Scientist: The target is a Fic family protein from Bacteroidota: MEGKPVVAPINEVQEVRNALKAYELLDTLDPCKVDDLLKAHATMEVGLIDEIGCFRKGGAGVVSGKTVIHYAPDAERVPFLVNDLFEWLRTTDEHPLIASCVFHYEFEFIHPFADGNGRTGRLWQTLILSRWRSIFKNLPIENIVYKYQKEYYKAIAVSGGKAGCTPFVEFVLGVIAETLTTQETTRKTTQEIILEAIARNPSITRAELAEVVGISPDGVKYHLQKLTKSGRLKRVGSTRRGEWVIE

The starting nanobody, numbered sequentially, is: EVQLVESGGGLVRAGGSLRLSCAASLRKVRGSVKPIGWFRQDPGKEREFVAAIYLGDGYTSYPDSVKGRFTISKDNARNAVYLQMNNLKPEDTAVYYCAVSFFHRLGEEAFAYWGQGTQVTVSS

Structure prediction before any mutation:
């Protein structure tokens, strides 16, 4: 069975570039300002959809497989519900771990945007946590969720069951605890983005990496040389038809 | 503490009406109650959403099975929520529960506090 890597679709390249830029905003965003949520969404979704930085005009459903877990509120209610959620966030005395998870759970129900609700919601969860402990700026919550994607969606489905948001909170706290127990301070660096792109496409070119990361081709070359020198990356095969191997 | 006390259940003939009330005592709660809702349950089945009213904007929500027949309302002076049930059908027979949530979601799992329930029986 021959699967071969293909050039990543333009959507995947744009998604990575957007995420990098949105996460650079963490120090400037106010978690309690709705306008900052709209700015973050615009940054996260530019070039991917038309309706960026504004609430959806139409209905939506949240699905698991072919099953609709819930229907999102009417679009006309979205501004009120978002403002009410942000007022809760401004006034809650819940611990930031709990507040971030409750916010994310409510945010997914409200489903305020035409697309990008998952990515924007995870960014906001990171934002809330980072105001409690700066180490969370460097924890790749989006990468962690991707790594445990199946378990994450299962936990959301179970949260729709009997226990409110408790199973979802336990899942997220467990993932955070596992990350902290490894005693690695992990942040999403340019080199980590490069390695992730290579993992998805071992034949990716330097020009393609430059576009994914949003830096110059010389910047990509610099990082590839550092990764190769450190032994984390190896070029295999001919100069023109070689592949990257992650070690 | 939160206490929810339902009343107004009983036996009624098909086509009749009942008005359920829920008296809510919301002492020492953290955060604001978002919706107050009504659910109903037949023995051995899962609870079914019947109606909700959001206290912040007065928005009401109903499933298709009761829309047009049931009306939820609130009385701030009495700290009470009412469910006016008109044109009752035998299928409306159930135990009716009042519940509150501190979240905007209307799924059963989002409701933190529940009353003891009041029986509604609709005879043919």
């Amino acid at each position: 069975m021959e699967g071969k890597p293909v050039v990543a679709p333009i959507n995947e390249v744009q998604e990575v570039r957007n995420a990098l830029k949105a996460y650079e905003l963490l120090d400037t965003l106010d978690p309690c300002k709705v306008d900052d949520l709209l700015k973050a969404h615009a940054t996260m979704e530019v070039g991917l959809i038309d309706e960026i930085g504004c609430f959806r005009k139409g209905g939506a459903g949240v699905v698991s497989g072919k099953t609709v877990i819930h229907y999102a509120p009417d679009a006309e209610r979205v501004p009120f519900l978002v403002n009410d959620l942000f007022e809760w966030l401004r006034t809650t005395d819940e611990h930031p771990l709990i507040a971030s998870c409750v916010f994310h759970y409510e945010f997914e129900f409200i489903h305020p945007f035409a697309d990008g609700n998952g990515r924007t919601g995870r960014l906001w969860q990171t934002l809330i946590l980072s105001r409690w402990r700066s180490i969370f700026k460097n924890l790749p919550i989006e990468n962690i969720v991707y790594k445990y994607q199946k378990e994450y969606y299962k936990a959301i489905a179970v949260s729709g069951g009997k226990a409110g948001c408790t199973p979802f909170v336990e899942f997220v706290l467990g993932v955070i605890a596992e990350t902290l127990t490894t005693q690695e301070t992990t942040r999403k660096t340019t080199q980590e983005i490069i390695l992730e792109a290579i993992a998805r496409n071992p034949s990716i070119t330097r020009a393609e990496l430059a576009e994914v990361v949003g830096i110059s081709p010389d910047g990509v070359k610099y990082h590839l040389q550092k990764l190769t020198k450190s032994g984390r990356l190896k070029r295999v095969g001919s100069t023109r038809r070689g592949e990257w191997v992650i070690e | 503490e939160v206490q929810l006390v339902e009343s107004g259940g009983g036996l009624v003939r098909a086509g009749g009406s009942l008005r359920l009330s829920c008296a809510a005592s919301l002492r020492k709660v953290r955060g604001s109650v978002k919706p107050i809702g009504w659910f109903r349950q037949d023995p051995g089945k899962e609870r079914e959403f019947v109606a909700a009213i959001y206290l912040g904007d007065g928005y009401t929500s109903y499933p298709d099975s009761v829309k047009g027949r049931f009306t939820i309302s609130k009385d701030n002076a009495r700290n009470a929520v009412y469910l006016q049930m008109n044109n009752l059908k035998p299928e409306d027979t159930a135990v009716y529960y009042c519940a509150v949530s501190f979240f905007h979601r209307l799924g059963e799992e989002a409701f933190a506090y529940w009353g003891q329930g009041t029986q509604v029986t609709v005879s043919s």

Colleague: Every structure and outcome here is a prediction, not a measurement.

Scientist: Does the binder change Arg105Leu, in CDR3, gain or lose affinity?

Colleague: It loses predicted affinity. Arg105 rests against target Tyr105 and Phe109 and hydrogen-bonds to the Tyr105 backbone. Leucine's side chain cannot supply that bond, and no reliable pose emerges. The starting design remains our template.

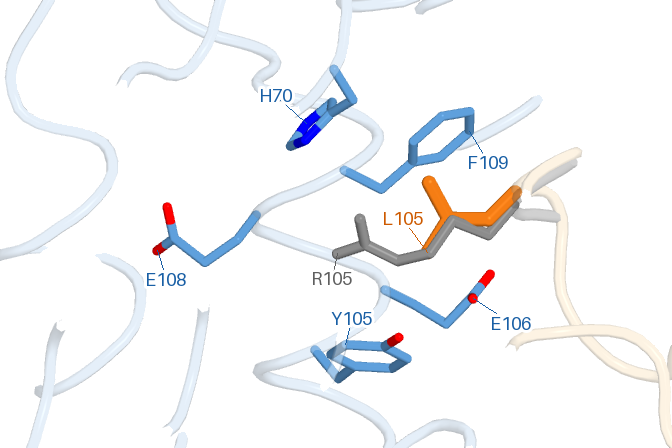
Arg105Leu near target Tyr105 and Phe109, with the old side chain gray, the new one orange and the target blue. Only one of the repeated predictions is pictured each time, with dashes for its possible hydrogen bonds; the discussion ignores those that don't recur across predictions.

Scientist: What comes of Arg30Ser, Tyr54Phe, Tyr59Phe and Arg105Asn together?

Colleague: Nothing, as predicted binding goes, so the template stays. Ser30 gives up salt bridges to target Asp93 and Glu94. Phe54 only grazes target Arg77, while Phe59 still leans on it. Asn105 keeps the bond to the target's Tyr105 backbone, and binder Phe103 gains target Ile156, so gains may offset losses.

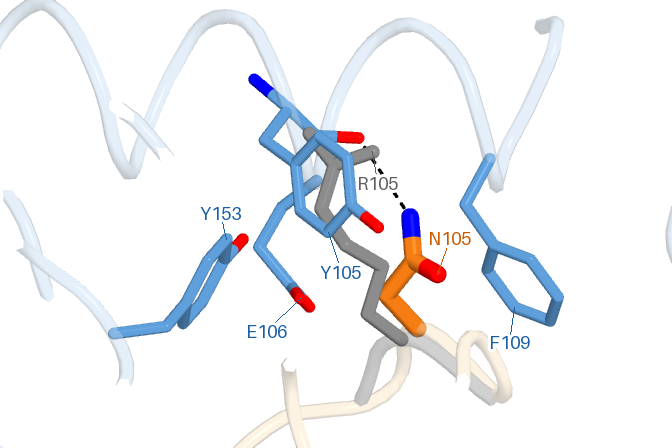
Arg105Asn beside target Tyr105, Glu106 and Phe109.

Scientist: Is Arg105Thr beneficial, detrimental or neutral?

Colleague: Detrimental, by prediction. No dependable pose is found. Short, branched threonine may be a poor substitute for arginine against target Tyr105 and Phe109 in this template.

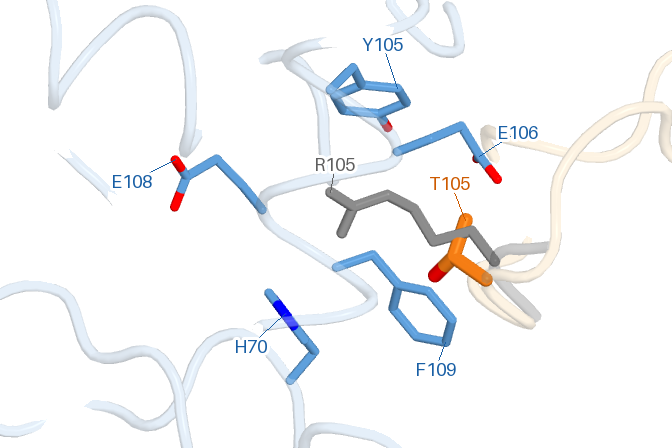
Arg105Thr near target Tyr105, Glu106 and Phe109.

Scientist: Does Tyr54Trp, in CDR2, tend to improve or spoil binding?

Colleague: It is predicted to do neither. Tyrosine lies against target Arg77, whereas the larger ring merely brushes Arg77 and Leu81. Contacts appear elsewhere with target Tyr105 and Gly160, but the template is unchanged.

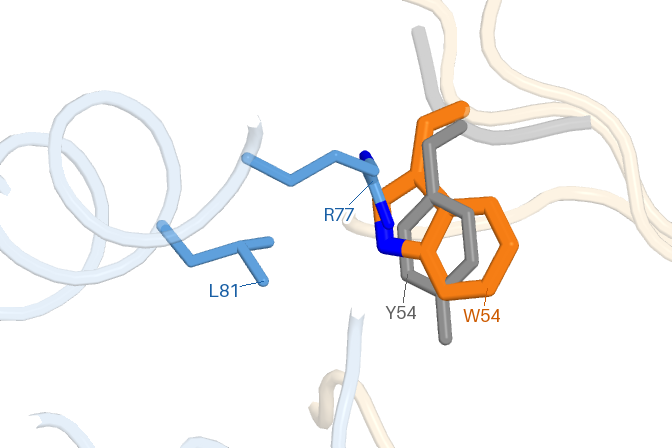
Tyr54Trp beside target Arg77 and Leu81.

Scientist: Does Gly56Asn gain or lose affinity?

Colleague: Neither; predicted affinity is conserved. Glycine hardly reaches target Phe80, while asparagine sits against it and hydrogen-bonds to target Asp84. The added contacts don't explain the tie, and we keep glycine.

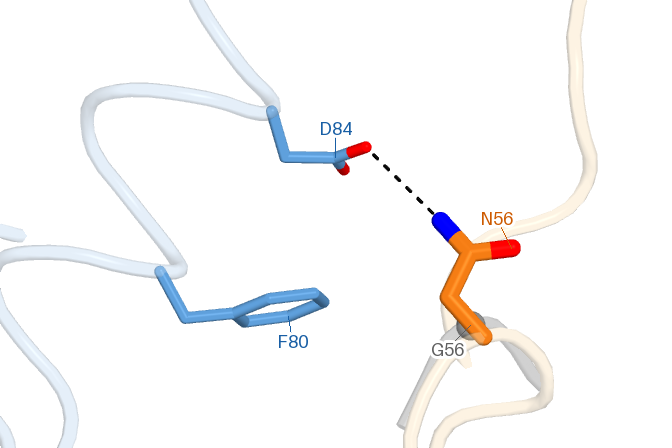
Gly56Asn beside target Phe80 and Asp84.

Scientist: What is the consequence of Gly31Glu, Pro35Ala, His104Ile and Gly107Ser?

Colleague: A predicted improvement, and this becomes the template. In CDR3, Ile104 gives up histidine's side-chain hydrogen bonds to target Asp84 and Glu106. It keeps the backbone bond to Glu106 and nestles among target Leu81, Leu85, Phe109 and now Ile110, a greasy pocket that plausibly suits it. Positions 31 and 35 in CDR1 make no lasting contact, and Ser107 skims target Tyr105. With four changes, none can take sole credit.

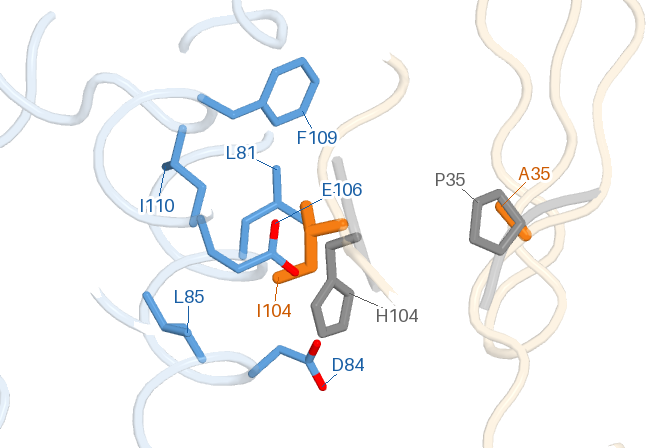
His104Ile and Pro35Ala, with target Leu81, Leu85, Phe109 and Ile110.

Scientist: How would you label Tyr59Arg, Phe103Asn, Leu106Ser and Ser107Thr together?

Colleague: Strongly detrimental in the prediction, with no credible pose. Phe103 covers target Val102, Tyr105, Glu106, Ile156 and Ala157, which small, polar asparagine is unlikely to match. Arg59 also puts a positive charge where tyrosine lies on target Arg77. Either could matter, as could the changes at 106 and 107, which previously make only light contact.

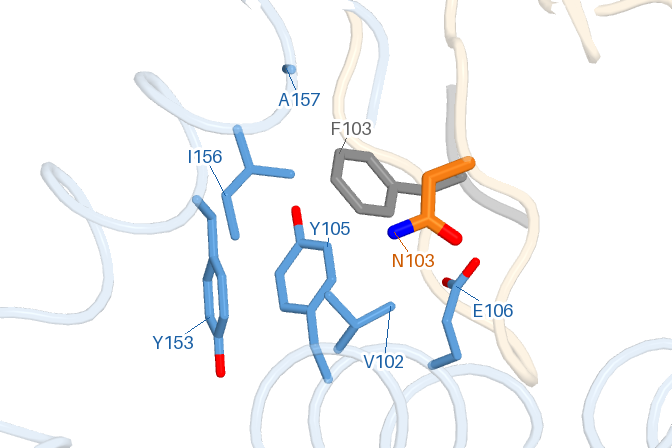
Phe103Asn near target Val102, Tyr105 and Ile156.

Scientist: Do Tyr59His, Ile104Leu, Arg105Lys and Tyr113Ile improve or spoil binding?

Colleague: They are expected to spoil it. Leu104 misses target Leu85 and Ile110. Lys105 lacks arginine's salt bridge to target Glu108 and its bond to the Tyr105 backbone. Ile113 loses a bond to the target's Val158 backbone, and His59 bonds to target Arg77 instead of Asp74. The blame can't be apportioned.

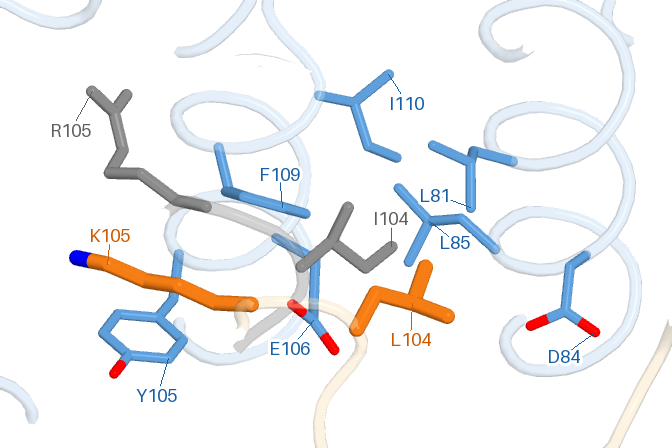
Ile104Leu and Arg105Lys, with target Leu85, Tyr105, Phe109 and Ile110.

Scientist: Does Arg105Thr gain or lose affinity on this template?

Colleague: Neither; computed affinity holds, and Arg105 stays. Threonine loses the salt bridge to target Glu108 and the bond to the Tyr105 backbone, but still touches Tyr105 and Phe109 and adds a bond to target Glu106. Perhaps the earlier changes now steady the loop enough to tolerate it.

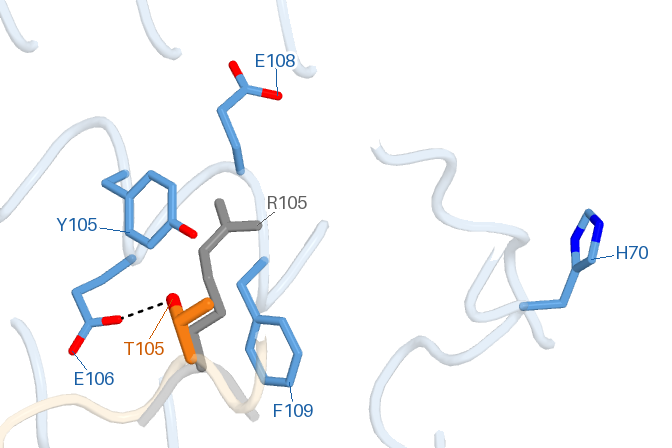
Arg105Thr beside target Tyr105, Glu106, Glu108 and Phe109.

Scientist: What does Glu109Gly in CDR3 bring?

Colleague: Improvement, the model predicts, making this the template. Glutamate's hydrogen bond to target Tyr105 disappears, and glycine has no stable contact. However, binder Tyr54 moves from target Arg77 onto Phe80 and Leu81 and bonds to Asp84. Removing the side chain may let the binder settle differently.

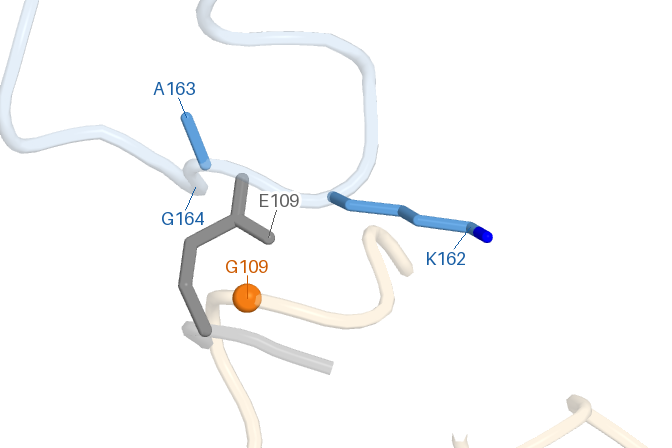
Glu109Gly near target Lys162, Ala163 and Gly164.

Scientist: Which label fits Tyr54Phe, Gly56Glu, Ser107Trp and Ala110Ser?

Colleague: Detrimental, and heavily so in the prediction, which yields no trustworthy pose. Phe54 lacks the hydroxyl for bonding to target Asp84, Glu56 brings negative charge near that aspartate, and Trp107 may crowd a spot where serine just grazes target Tyr105. Ala110 has no regular contact to lose. No single cause is isolated.

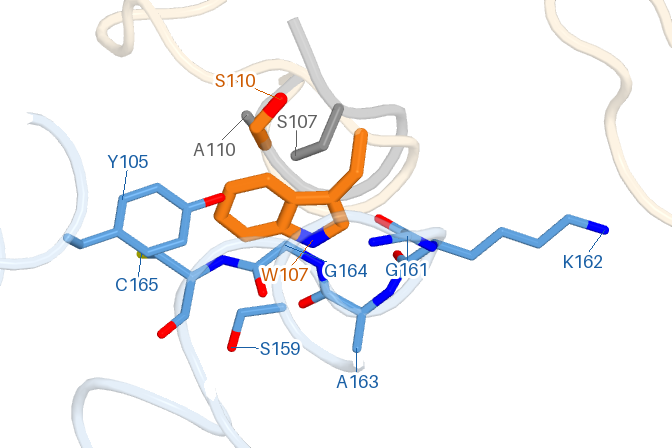
Ser107Trp and Ala110Ser near target Tyr105 and the Ser159 to Cys165 stretch.

Scientist: With Gly109 in place, does Arg105Thr improve or spoil binding?

Colleague: It tends to spoil predicted binding. Threonine makes the same contacts as last time, but the pose shifts, and binder Tyr54 leaves target Phe80, Leu81 and Asp84. The cost seems to arise across the interface, so tolerance on one template need not carry to another.

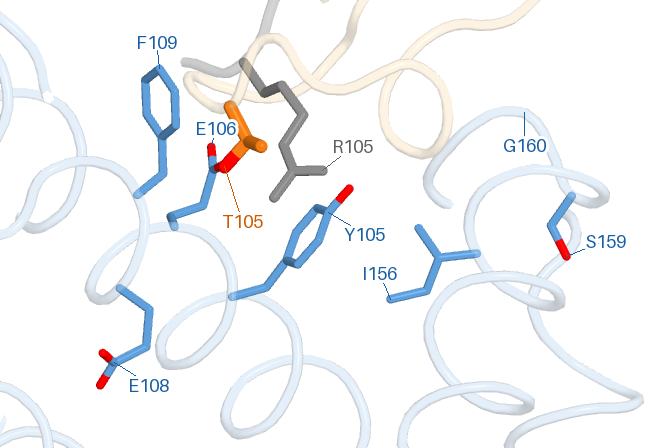
Arg105Thr with target Tyr105, Glu106 and Phe109.

Scientist: Does Ile104Val gain or lose affinity?

Colleague: It loses a great deal of predicted affinity. One carbon shorter, valine keeps target Leu81, Phe109 and the backbone bond to Glu106, but no longer reaches Leu85 or Ile110. Binder Tyr54 also slips back to target Arg77. The pocket appears underfilled.

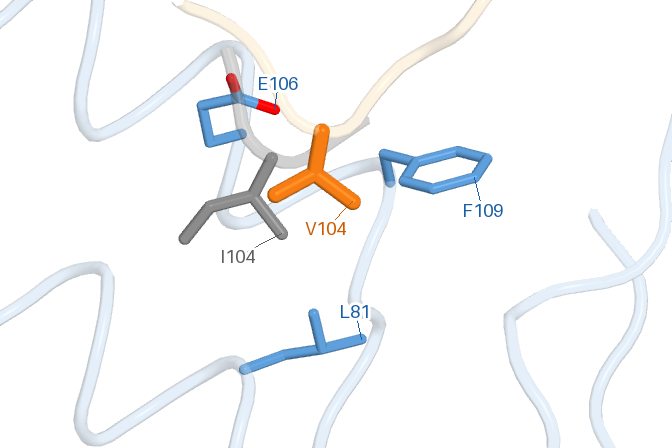
Ile104Val beside target Leu81, Glu106 and Phe109.

Scientist: And the consequence of Phe103Tyr?

Colleague: Improvement in predicted binding, so it joins the template. The ring stays on target Val102 and Glu106 and trades Tyr105 for Cys165. Binder Arg105 loses its bond to the target's Tyr105 backbone, but Ser107 meets target Gly160, and Gly109 forms a backbone-to-backbone bond with target Gly161. The gain may come from engaging that loop, since the new hydroxyl shows no hydrogen bond.

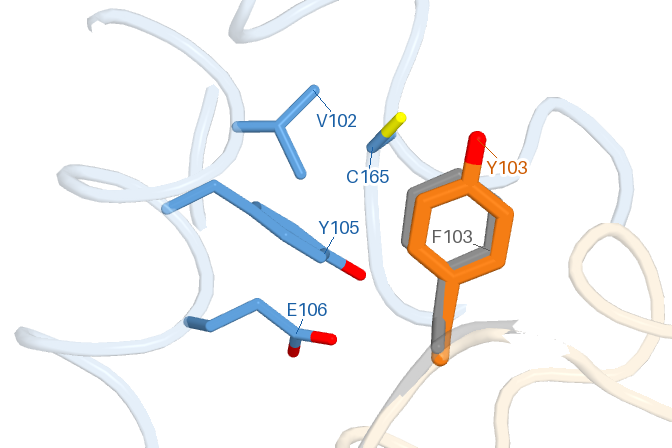
Phe103Tyr among target Val102, Tyr105, Glu106 and Cys165.

Scientist: Alongside Tyr103, is Ile104Val beneficial, detrimental or neutral?

Colleague: Severely detrimental again, as modelled. Target Leu85 and Ile110 are out of reach, and binder Tyr54 loses its hold on target Phe80, Leu81 and Asp84. The repetition suggests that isoleucine's reach helps seat CDR2 as well.

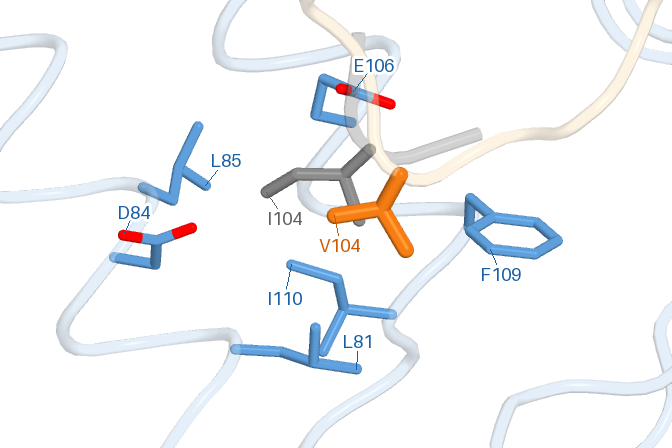
Ile104Val with target Leu81, Leu85, Phe109 and Ile110.

Scientist: Do Gly56Ser, Tyr103Phe, Arg105Pro and Gly109Glu improve or spoil binding?

Colleague: They are predicted to spoil it badly, leaving no convincing pose. Two favorable changes are reversed, and Ser56 adds a side chain near target Phe80. Proline stiffens CDR3 and has no backbone NH, which could break position 105's bond to target Glu106. It also cannot copy arginine's bond to the target's Ile156 backbone. Their shares are unknown.

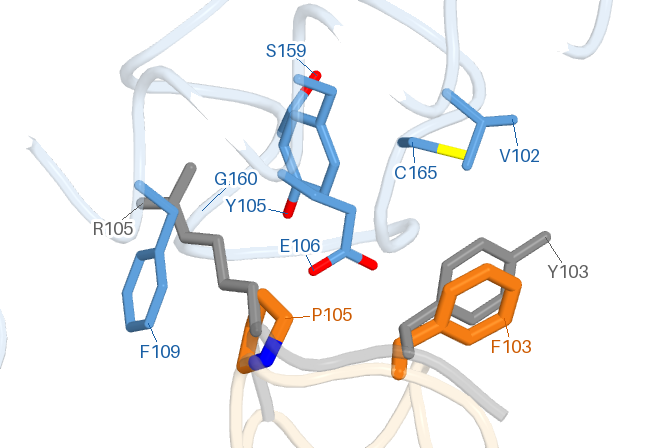
Arg105Pro and Tyr103Phe, with target Val102, Tyr105, Glu106 and Phe109.

Scientist: Does Ser107Gln gain or lose affinity?

Colleague: It loses affinity in the prediction. Serine tucks against target Gly160 and Gly161, while glutamine only skims target Tyr105. Binder Glu108 lets go of target Lys162, and Gly109 loses its bond to Gly161. The longer side chain probably fits poorly against that loop.

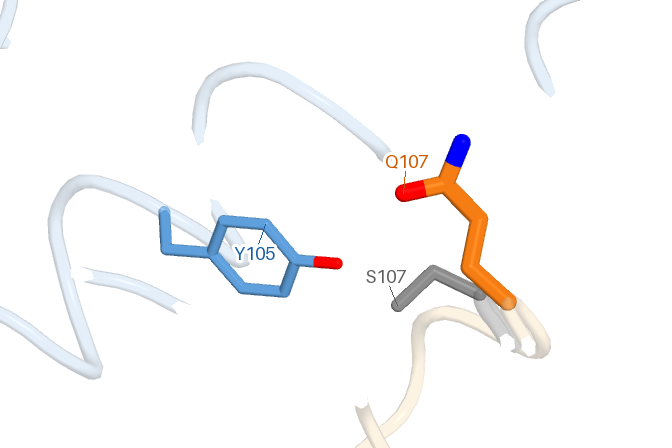
Ser107Gln beside target Tyr105.

Scientist: Which design comes out best overall?

Colleague: The one carrying Gly31Glu, Pro35Ala, Phe103Tyr, His104Ile, Gly107Ser and Glu109Gly. Its predicted binding is far better than the start's, with moderate confidence in the interface. Its sequence is: EVQLVESGGGLVRAGGSLRLSCAASLRKVRESVKAIGWFRQDPGKEREFVAAIYLGDGYTSYPDSVKGRFTISKDNARNAVYLQMNNLKPEDTAVYYCAVSFYIRLSEGAFAYWGQGTQVTVSS

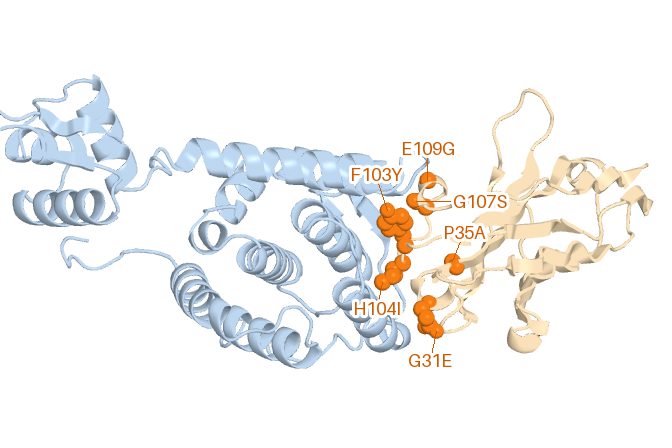
The final complex, with the target pale blue, the binder pale orange and the changed side chains as orange spheres.

Scientist: What does this target want from a binder?

Colleague: The predictions favor a CDR3 anchored by isoleucine at 104, filling the pocket of target Leu81, Leu85, Phe109 and Ile110 while its backbone bonds to Glu106. Beside it they favor tyrosine at 103, over target Val102 and Cys165, and arginine at 105, against target Tyr105 and Phe109. Small residues, serine at 107 and glycine at 109, suit the target's loop around Gly161.

Outside CDR3, the modelled interface has Tyr54 on target Phe80, Leu81 and Asp84, and Tyr59 on target Arg77. Binder Lys34, Glu46 and Asp57 form salt bridges with target Asp84, Lys162 and Arg77 respectively, though none is tested by a change.

The predictions argue against shortening 104 to valine, enlarging 107, restoring glutamate at 109, or putting leucine or threonine at 105, where threonine at best ties.